# Side-chain swaps in a nanobody against a bacterial toxin

The target is a bacterial toxin with the sequence: MFEWNEEKNKLLKKERGIGFEDIVMAIDDGGILDVLDHPDQSRYPGQKIYVVSALGYVYMVPYVRSEQAIFLKTIIPSRKAKKQYLGDSNV

The starting nanobody has the sequence: EVQLVESGGGLVQPGGSLRLSCAASGRILSTNINAWYRQAPGKGRELVAGIFPSGETVYADSVKGRFTISRDNAKNTLYLQMNSLRPEDTAVYYCAAGVKYSASYGEFYPDGADYWGQGTLVTVSS

In silico complex, binder last:
Amino acid sequence: MFEWNEEKNKLLKKERGIGFEDIVMAIDDGGILDVLDHPDQSRYPGQKIYVVSALGYVYMVPYVRSEQAIFLKTIIPSRKAKKQYLGDSNV
Amino acid sequence: EVQLVESGGGLVQPGGSLRLSCAASGRILSTNINAWYRQAPGKGRELVAGIFPSGETVYADSVKGRFTISRDNAKNTLYLQMNSLRPEDTAVYYCAAGVKYSASYGEFYPDGADYWGQGTLVTVSS
Repeated sequence: MFEWNEEKNKLLKKERGIGFEDIVMAIDDGGILDVLDHPDQSRYPGQKIYVVSALGYVYMVPYVRSEQAIFLKTIIPSRKAKKQYLGDSNV
Repeated sequence: EVQLVESGGGLVQPGGSLRLSCAASGRILSTNINAWYRQAPGKGRELVAGIFPSGETVYADSVKGRFTISRDNAKNTLYLQMNSLRPEDTAVYYCAAGVKYSASYGEFYPDGADYWGQGTLVTVSS
């Protein structure tokens, strides 16, 4: 169902301490806060982004969807998204 | 406390249309995943449609192309436009907010919603 480039995954784990496995686990636990169009549609037409709450933080996870799989492109920590989605109480 | 109140249900002939509304007493729709669920007599509750804070939508296969979920943030109201209604669409329809989404199954979890309305009955019959 979920796929990714494993060399990219190794780099993310080394540099940021988080991998796609962590993202998938968070998604399965209901951690998707939103689904967005990629803000740069001229460079990335049709690409979407999961906004994911994982490991106490918020990540922007660009992806592409095919009939067979959801391909996760990268994992971007976002201070802005954490403030926007988790900074205020949902009440 | 936050309340969700559905309206717009009723009796309609097959092929007809209805628009359901769900008014929220707090500003919880624009910051949460929202959804419509339905429960037919003697059956479990099932997803009809969901909408993300961004406006992205997901539909059950059985209603895709016939139903449209939308949200008016200024009126703090969630809508379900139901077209080409069939007898199998007969159910009590529920509005929900604070819903959890599973990308793996393309489904919103029914047990994960923070807020539920009391439901509005839709009957599709000749």

All structures and binding outcomes here are computed predictions, and none has been measured experimentally.

## S104R

The first candidate places arginine at binder S104, a CDR3 residue that hydrogen-bonds to target D28. Under S104R, predicted affinity rises sharply. R104 forms a salt bridge with D28 and rests against target F2, while binder A103 gains a backbone hydrogen bond to target R65. The long, cationic side chain probably suits an acidic helix residue with an aromatic neighbour. This candidate becomes the parent, the design on which further swaps are made.

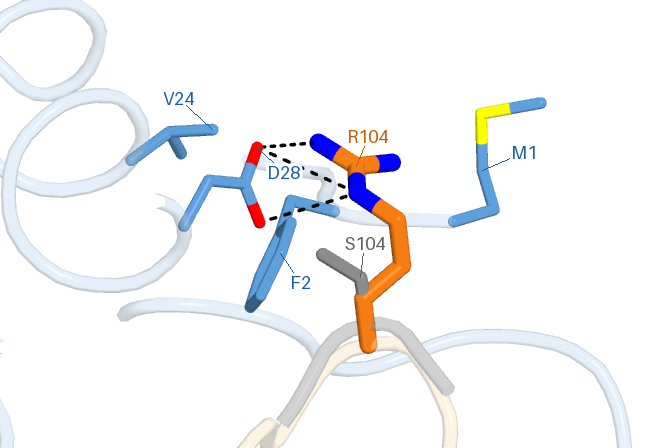
S104R, with the old side chain in gray, the new one in orange and target M1, F2, V24 and D28 in blue. These views use one predicted model apiece and draw its polar contacts as dashes; a bond that most other predictions lack is treated as absent in the text.

## K100Y

Tyrosine replaces binder K100, which grazes target G30 from CDR3. Carrying K100Y, the nanobody is probably a far weaker binder than the parent. No reliable pose emerges, so contacts cannot explain the loss. The parent is retained.

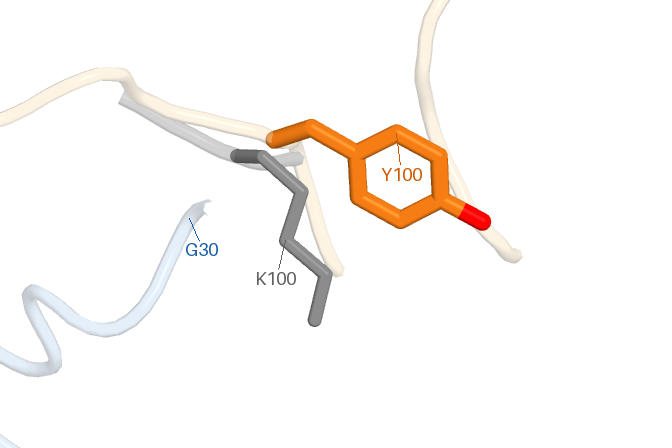
K100Y laid onto the parent's pose, with target G30.

## P53H

Binder P53, in CDR2, lies against target D34 and Y85 and is changed to histidine. With P53H, modelled binding gets much worse, and proline stays. The candidate cannot be placed with confidence; the compact, rigid proline may shape this loop in a way histidine cannot.

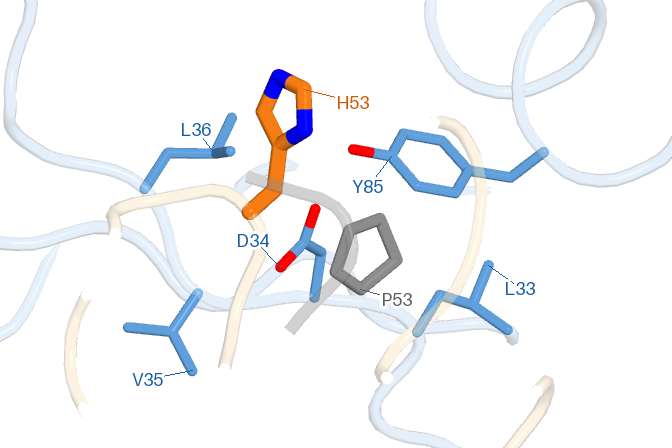
P53H with target L33, D34, V35, L36 and Y85.

## Y101M

Methionine replaces binder Y101, a CDR3 residue that sits against target I32. Under Y101M, computed affinity holds about steady. The pose shifts, and backbone hydrogen bonds join binder M101 to target I32 and binder A103 to target I27. Binder K100 bonds to the backbone of target D29, and binder F108 meets I32. In exchange, A103 loses target Y50 and R65, and binder R104 loses target F2. These changes appear to cancel, and the parent keeps tyrosine.

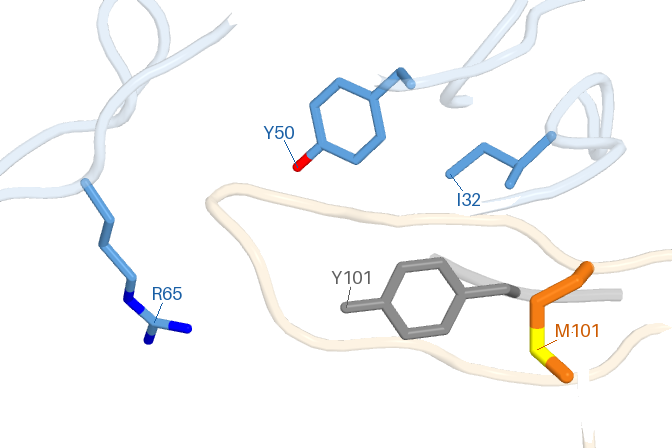
Y101M with target I32, Y50 and R65.

## L29F

Binder L29, in CDR1, has no persistent target contact and becomes phenylalanine. Carrying L29F, the candidate is predicted to bind much like the parent. F29 also stays off the target, which likely explains the result, although binder I33 now settles against target L33. The swap is not kept.

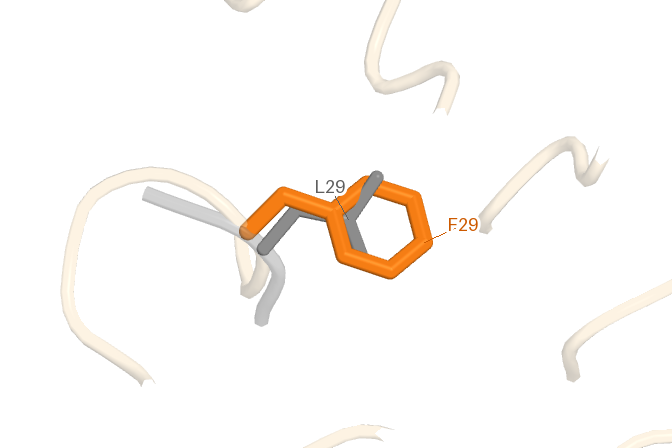
L29F, with no target residue close enough to draw.

## G106N and Y109N

Asparagine replaces both G106 and Y109 in the binder's CDR3, neither of which contacts the target steadily in the parent. With this pair, predicted binding gets better. N106 lies against target R65, while N109 makes no lasting contact. The added contact is a plausible cause, but neither swap is tested alone. Both pass into the new parent.

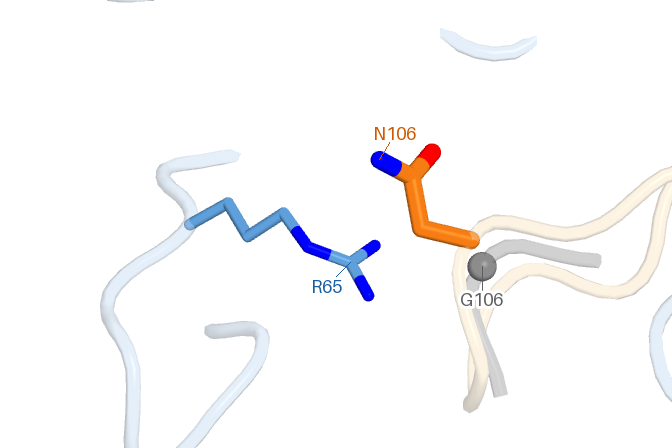
G106N with target R65.

## Y105G

Binder Y105, in CDR3, only brushes target R65 and is reduced to glycine. Under Y105G, expected affinity is essentially unchanged. G105 has no stable contact, suggesting that the ring's light touch contributes little. The parent keeps Y105.

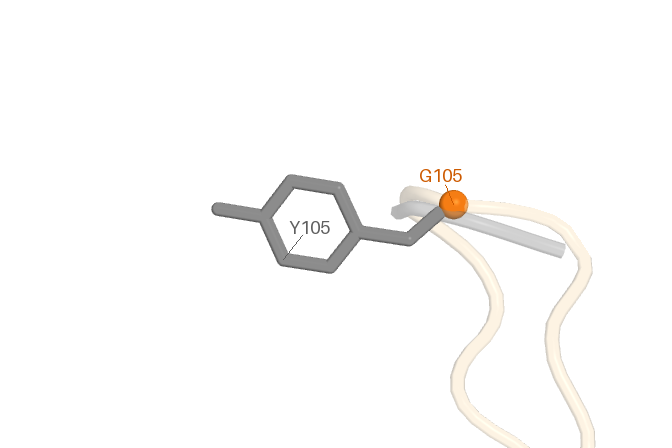
Y105G, with no target residue near enough to show.

## K100L and A103E

This candidate puts leucine at binder K100, which skims target G30, and glutamate at binder A103, which rests on target Y50 and bonds through its backbone to target R65. Carrying both, the nanobody probably binds far more weakly than the parent. It has no dependable pose, and the loss cannot be apportioned between the swaps. Neither is kept.

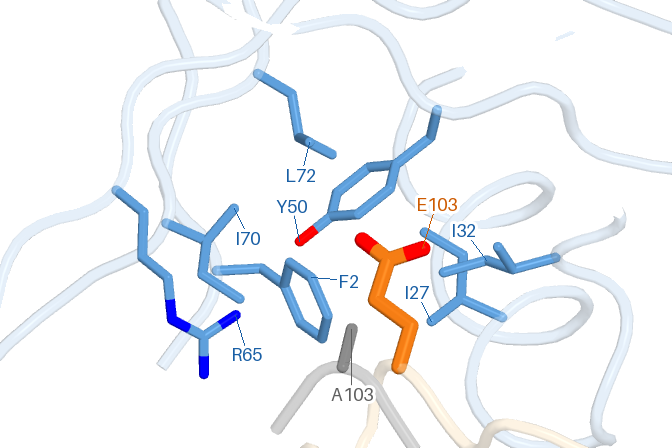
A103E laid onto the parent's pose, with target F2, I27, I32, Y50, R65, I70 and L72.

## E56P and Y101V

Binder E56, in CDR2, contacts target V35 and forms a salt bridge with target K48, close to the like-charged target D37. It becomes proline, while binder Y101, on target I32, becomes valine. With these swaps, modelled binding gets much worse. P56 only grazes V35 and cannot pair with K48, V101 merely brushes target I27, G30 and I32, and binder A103 loses its bond to target R65. Either swap could be responsible, and the parent stands.

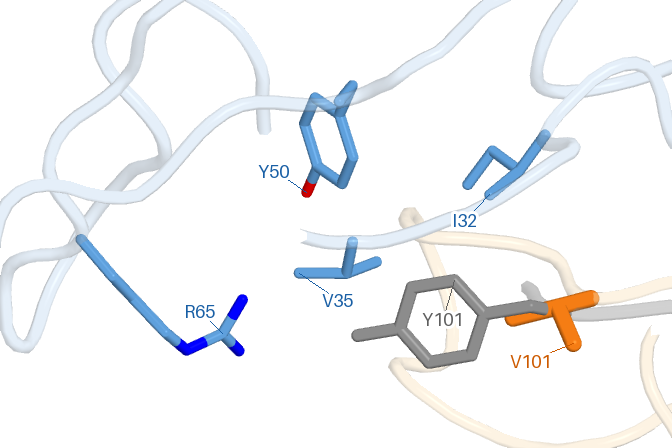
Y101V with target I32, V35, Y50 and R65.

## I33F and Y105I

Binder I33, in CDR1, lightly touches target I32 and L33 and becomes phenylalanine; binder Y105, at the edge of target R65, becomes isoleucine. Under this pair, predicted affinity falls steeply, and both are dropped. Neither new residue holds a target contact. Binder F52 gains target I32, but binder A103 loses its bond to R65. Since position 105 tolerates glycine, the bulkier F33 is suspect, although a branched residue at 105 could also disturb CDR3.

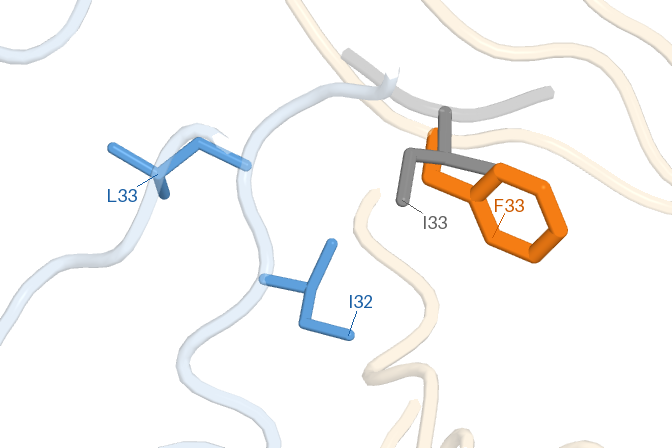
I33F with target I32 and L33.

## R104S

Binder R104, which lies against target F2 and D28 and forms a salt bridge with the latter, reverts to serine. Carrying R104S, the candidate is probably a weaker binder than the parent. S104 scarcely reaches either residue, supporting the inference that length and positive charge matter here. Arginine stays.

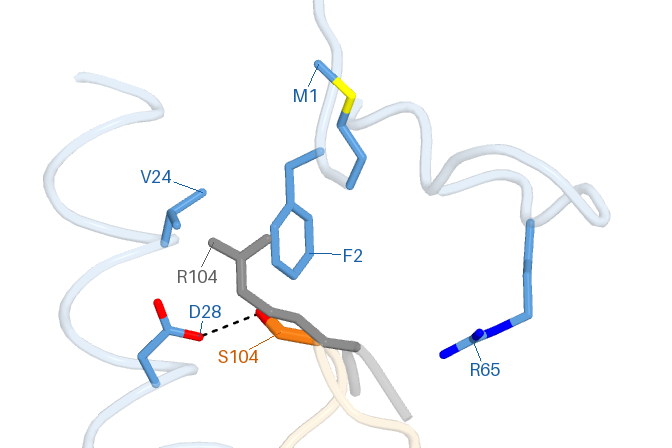
R104S with target M1, F2, V24, D28 and R65.

## K100Q

Glutamine replaces binder K100, whose contact with target G30 is marginal. With K100Q, computed binding gets far worse, and lysine is retained. Again no pose is trustworthy. Since even a long, polar substitute fails, the positive charge may matter, perhaps near the target's acidic residues or within CDR3, but the contacts do not establish this.

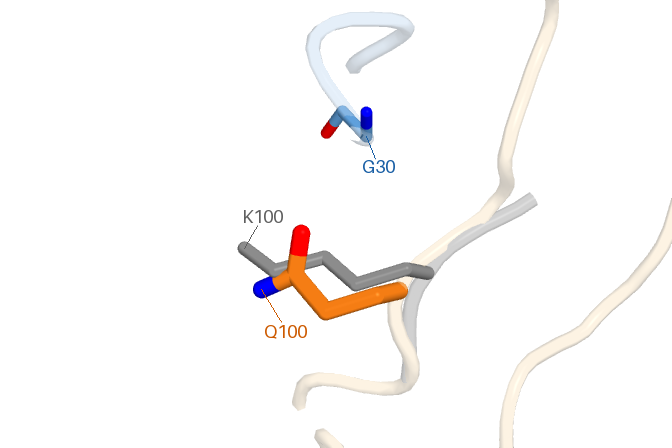
K100Q laid onto the parent's pose, with target G30.

## I33T and Y101I

Threonine replaces binder I33, which skims target I32 and L33, and isoleucine replaces binder Y101, which rests on I32. Under these swaps, expected affinity drops sharply. T33 just reaches L33, and I101 only grazes target G30 and I32. Binder F52 picks up I32, but binder A103 loses target Y50 and R65. A poorly seated CDR3 is a likely cause, though the swaps are not separated. The parent is unchanged.

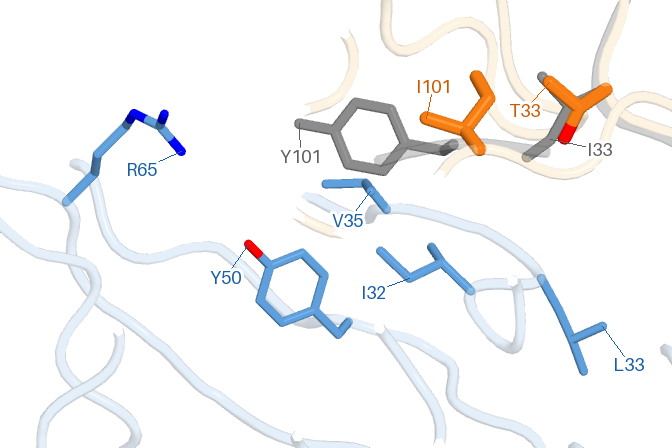
Y101I and I33T with target I32, L33, V35, Y50 and R65.

## Y101V

Valine alone now replaces binder Y101 against target I32. Carrying Y101V, the nanobody is predicted to bind far more weakly, so tyrosine stays. V101 makes only glancing contact with target I27, G30 and I32, and binder A103 loses its bond to target R65. This swap thus suffices for a large loss without E56P, whose own effect remains unknown. Because methionine is tolerated, the position probably needs reach or an unbranched β-carbon more than an aromatic ring.

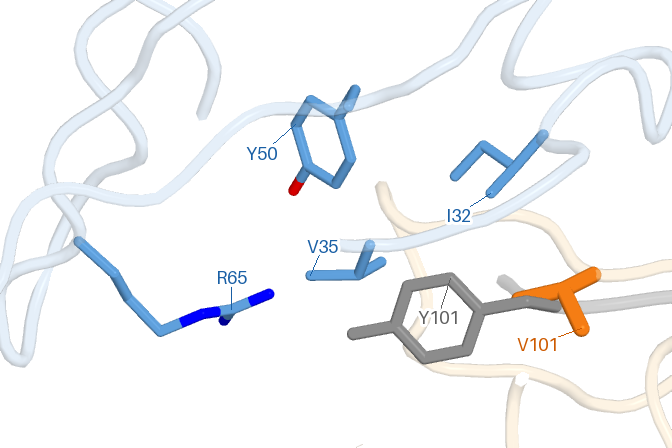
Y101V with target I32, V35, Y50 and R65.

## P53N and Y105Q

Binder P53, against target D34 and Y85, becomes asparagine, and binder Y105, just touching target R65, becomes glutamine. With this pair, modelled binding gets worse, and neither swap is kept. N53 contacts D34 and hydrogen-bonds to it through backbone and side chain, while Q105 has no steady partner. Binder T31 gains target Q84, and binder I33 gains target L33 and D34. However, binder F52 loses its contact with D34, and binder S54 loses hydrogen bonds to it. Asparagine may displace a better CDR2 arrangement, although Y105Q could contribute.

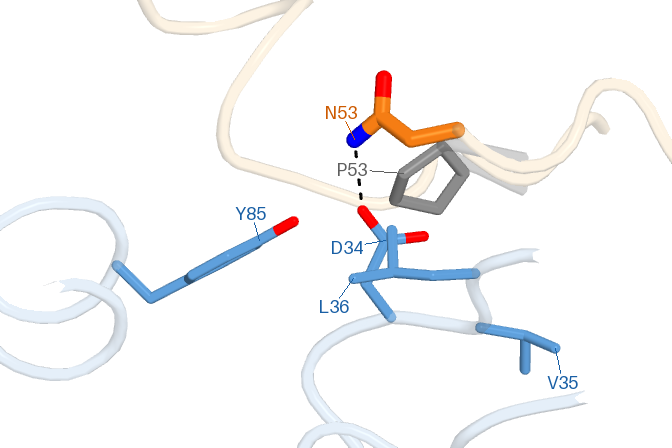
P53N, with the parent laid onto the new pose, and target D34, V35, L36 and Y85.

## A103E

Glutamate alone replaces binder A103, which sits on target Y50 and bonds through its backbone to target R65. Under A103E, predicted affinity goes down steeply. Yet E103 contacts target F2, Y50 and I70, hydrogen-bonds to Y50 and forms a salt bridge with R65. These contacts do not explain the loss; burying a larger, charged group among mostly hydrophobic residues may cost more than they return. Alanine stays.

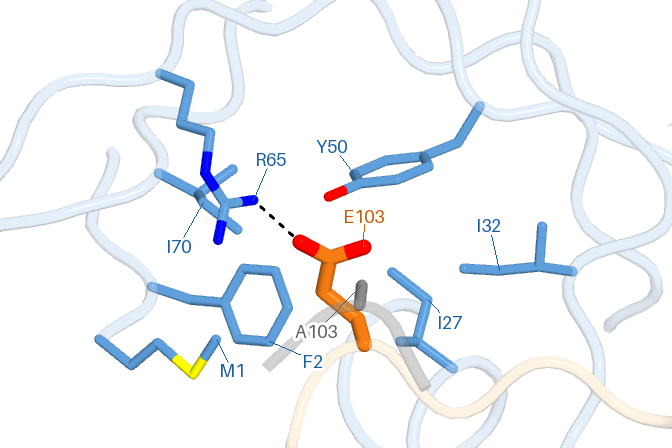
A103E with target M1, F2, I27, I32, Y50, R65 and I70.

## E107T

Binder E107, in CDR3, has no lasting target contact and becomes threonine. Carrying E107T, the candidate is probably a stronger binder than the parent, and the swap is kept. T107 also lacks a steady partner, so contacts offer no explanation. Removing a negative charge near an acidic surface, or altering the loop's shape, might help.

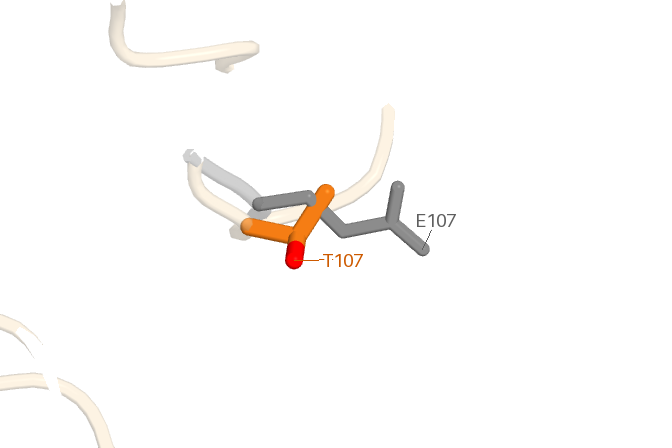
E107T, with no target residue close enough to draw.

## S104R, G106N, Y109N and E107T combined

The best design of the series carries these four swaps. Its interface is modelled with confidence, and its predicted binding is far better than that of the starting nanobody.

Its sequence is: EVQLVESGGGLVQPGGSLRLSCAASGRILSTNINAWYRQAPGKGRELVAGIFPSGETVYADSVKGRFTISRDNAKNTLYLQMNSLRPEDTAVYYCAAGVKYSARYNTFNPDGADYWGQGTLVTVSS

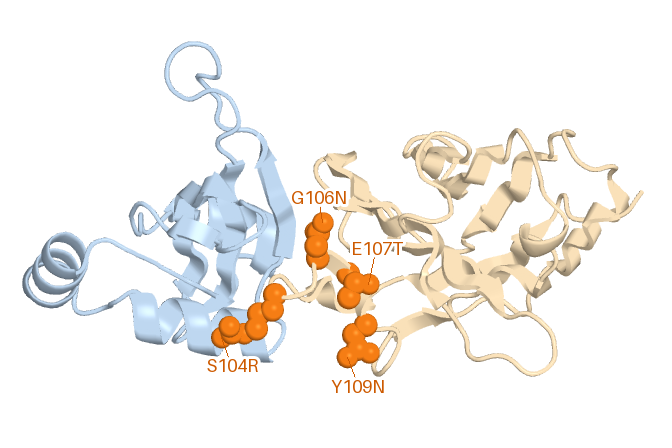
The whole final complex, with the target in pale blue, the binder in pale orange and side chains that differ from the start as orange spheres.

## What the predictions favor

The predictions favor a binder that engages this toxin through CDR2 and CDR3. In CDR2, F52, P53 and S54 hold the target strand at D34 and V35, and E56 pairs with target K48. Proline is preferred at 53, while the other three positions are not tested individually.

In CDR3, the preferred residues are a long cation at 104 for target D28 and F2, a small uncharged residue at 103 beside target Y50 and R65, and tyrosine or methionine at 101 against target I32. Lysine is favored at 100 despite its slight contact. Binder N106, which meets R65, is favored jointly with N109, and threonine is preferred to glutamate at 107. Position 105 can lose its side chain with little effect.

The changes to avoid in the binder are replacing K100, placing histidine at 53, putting valine (and possibly isoleucine) at 101 and introducing glutamate at 103, even though it adds contacts. Swaps at binder I33 also warrant caution, although they fare poorly only in combinations that leave their own effect unresolved.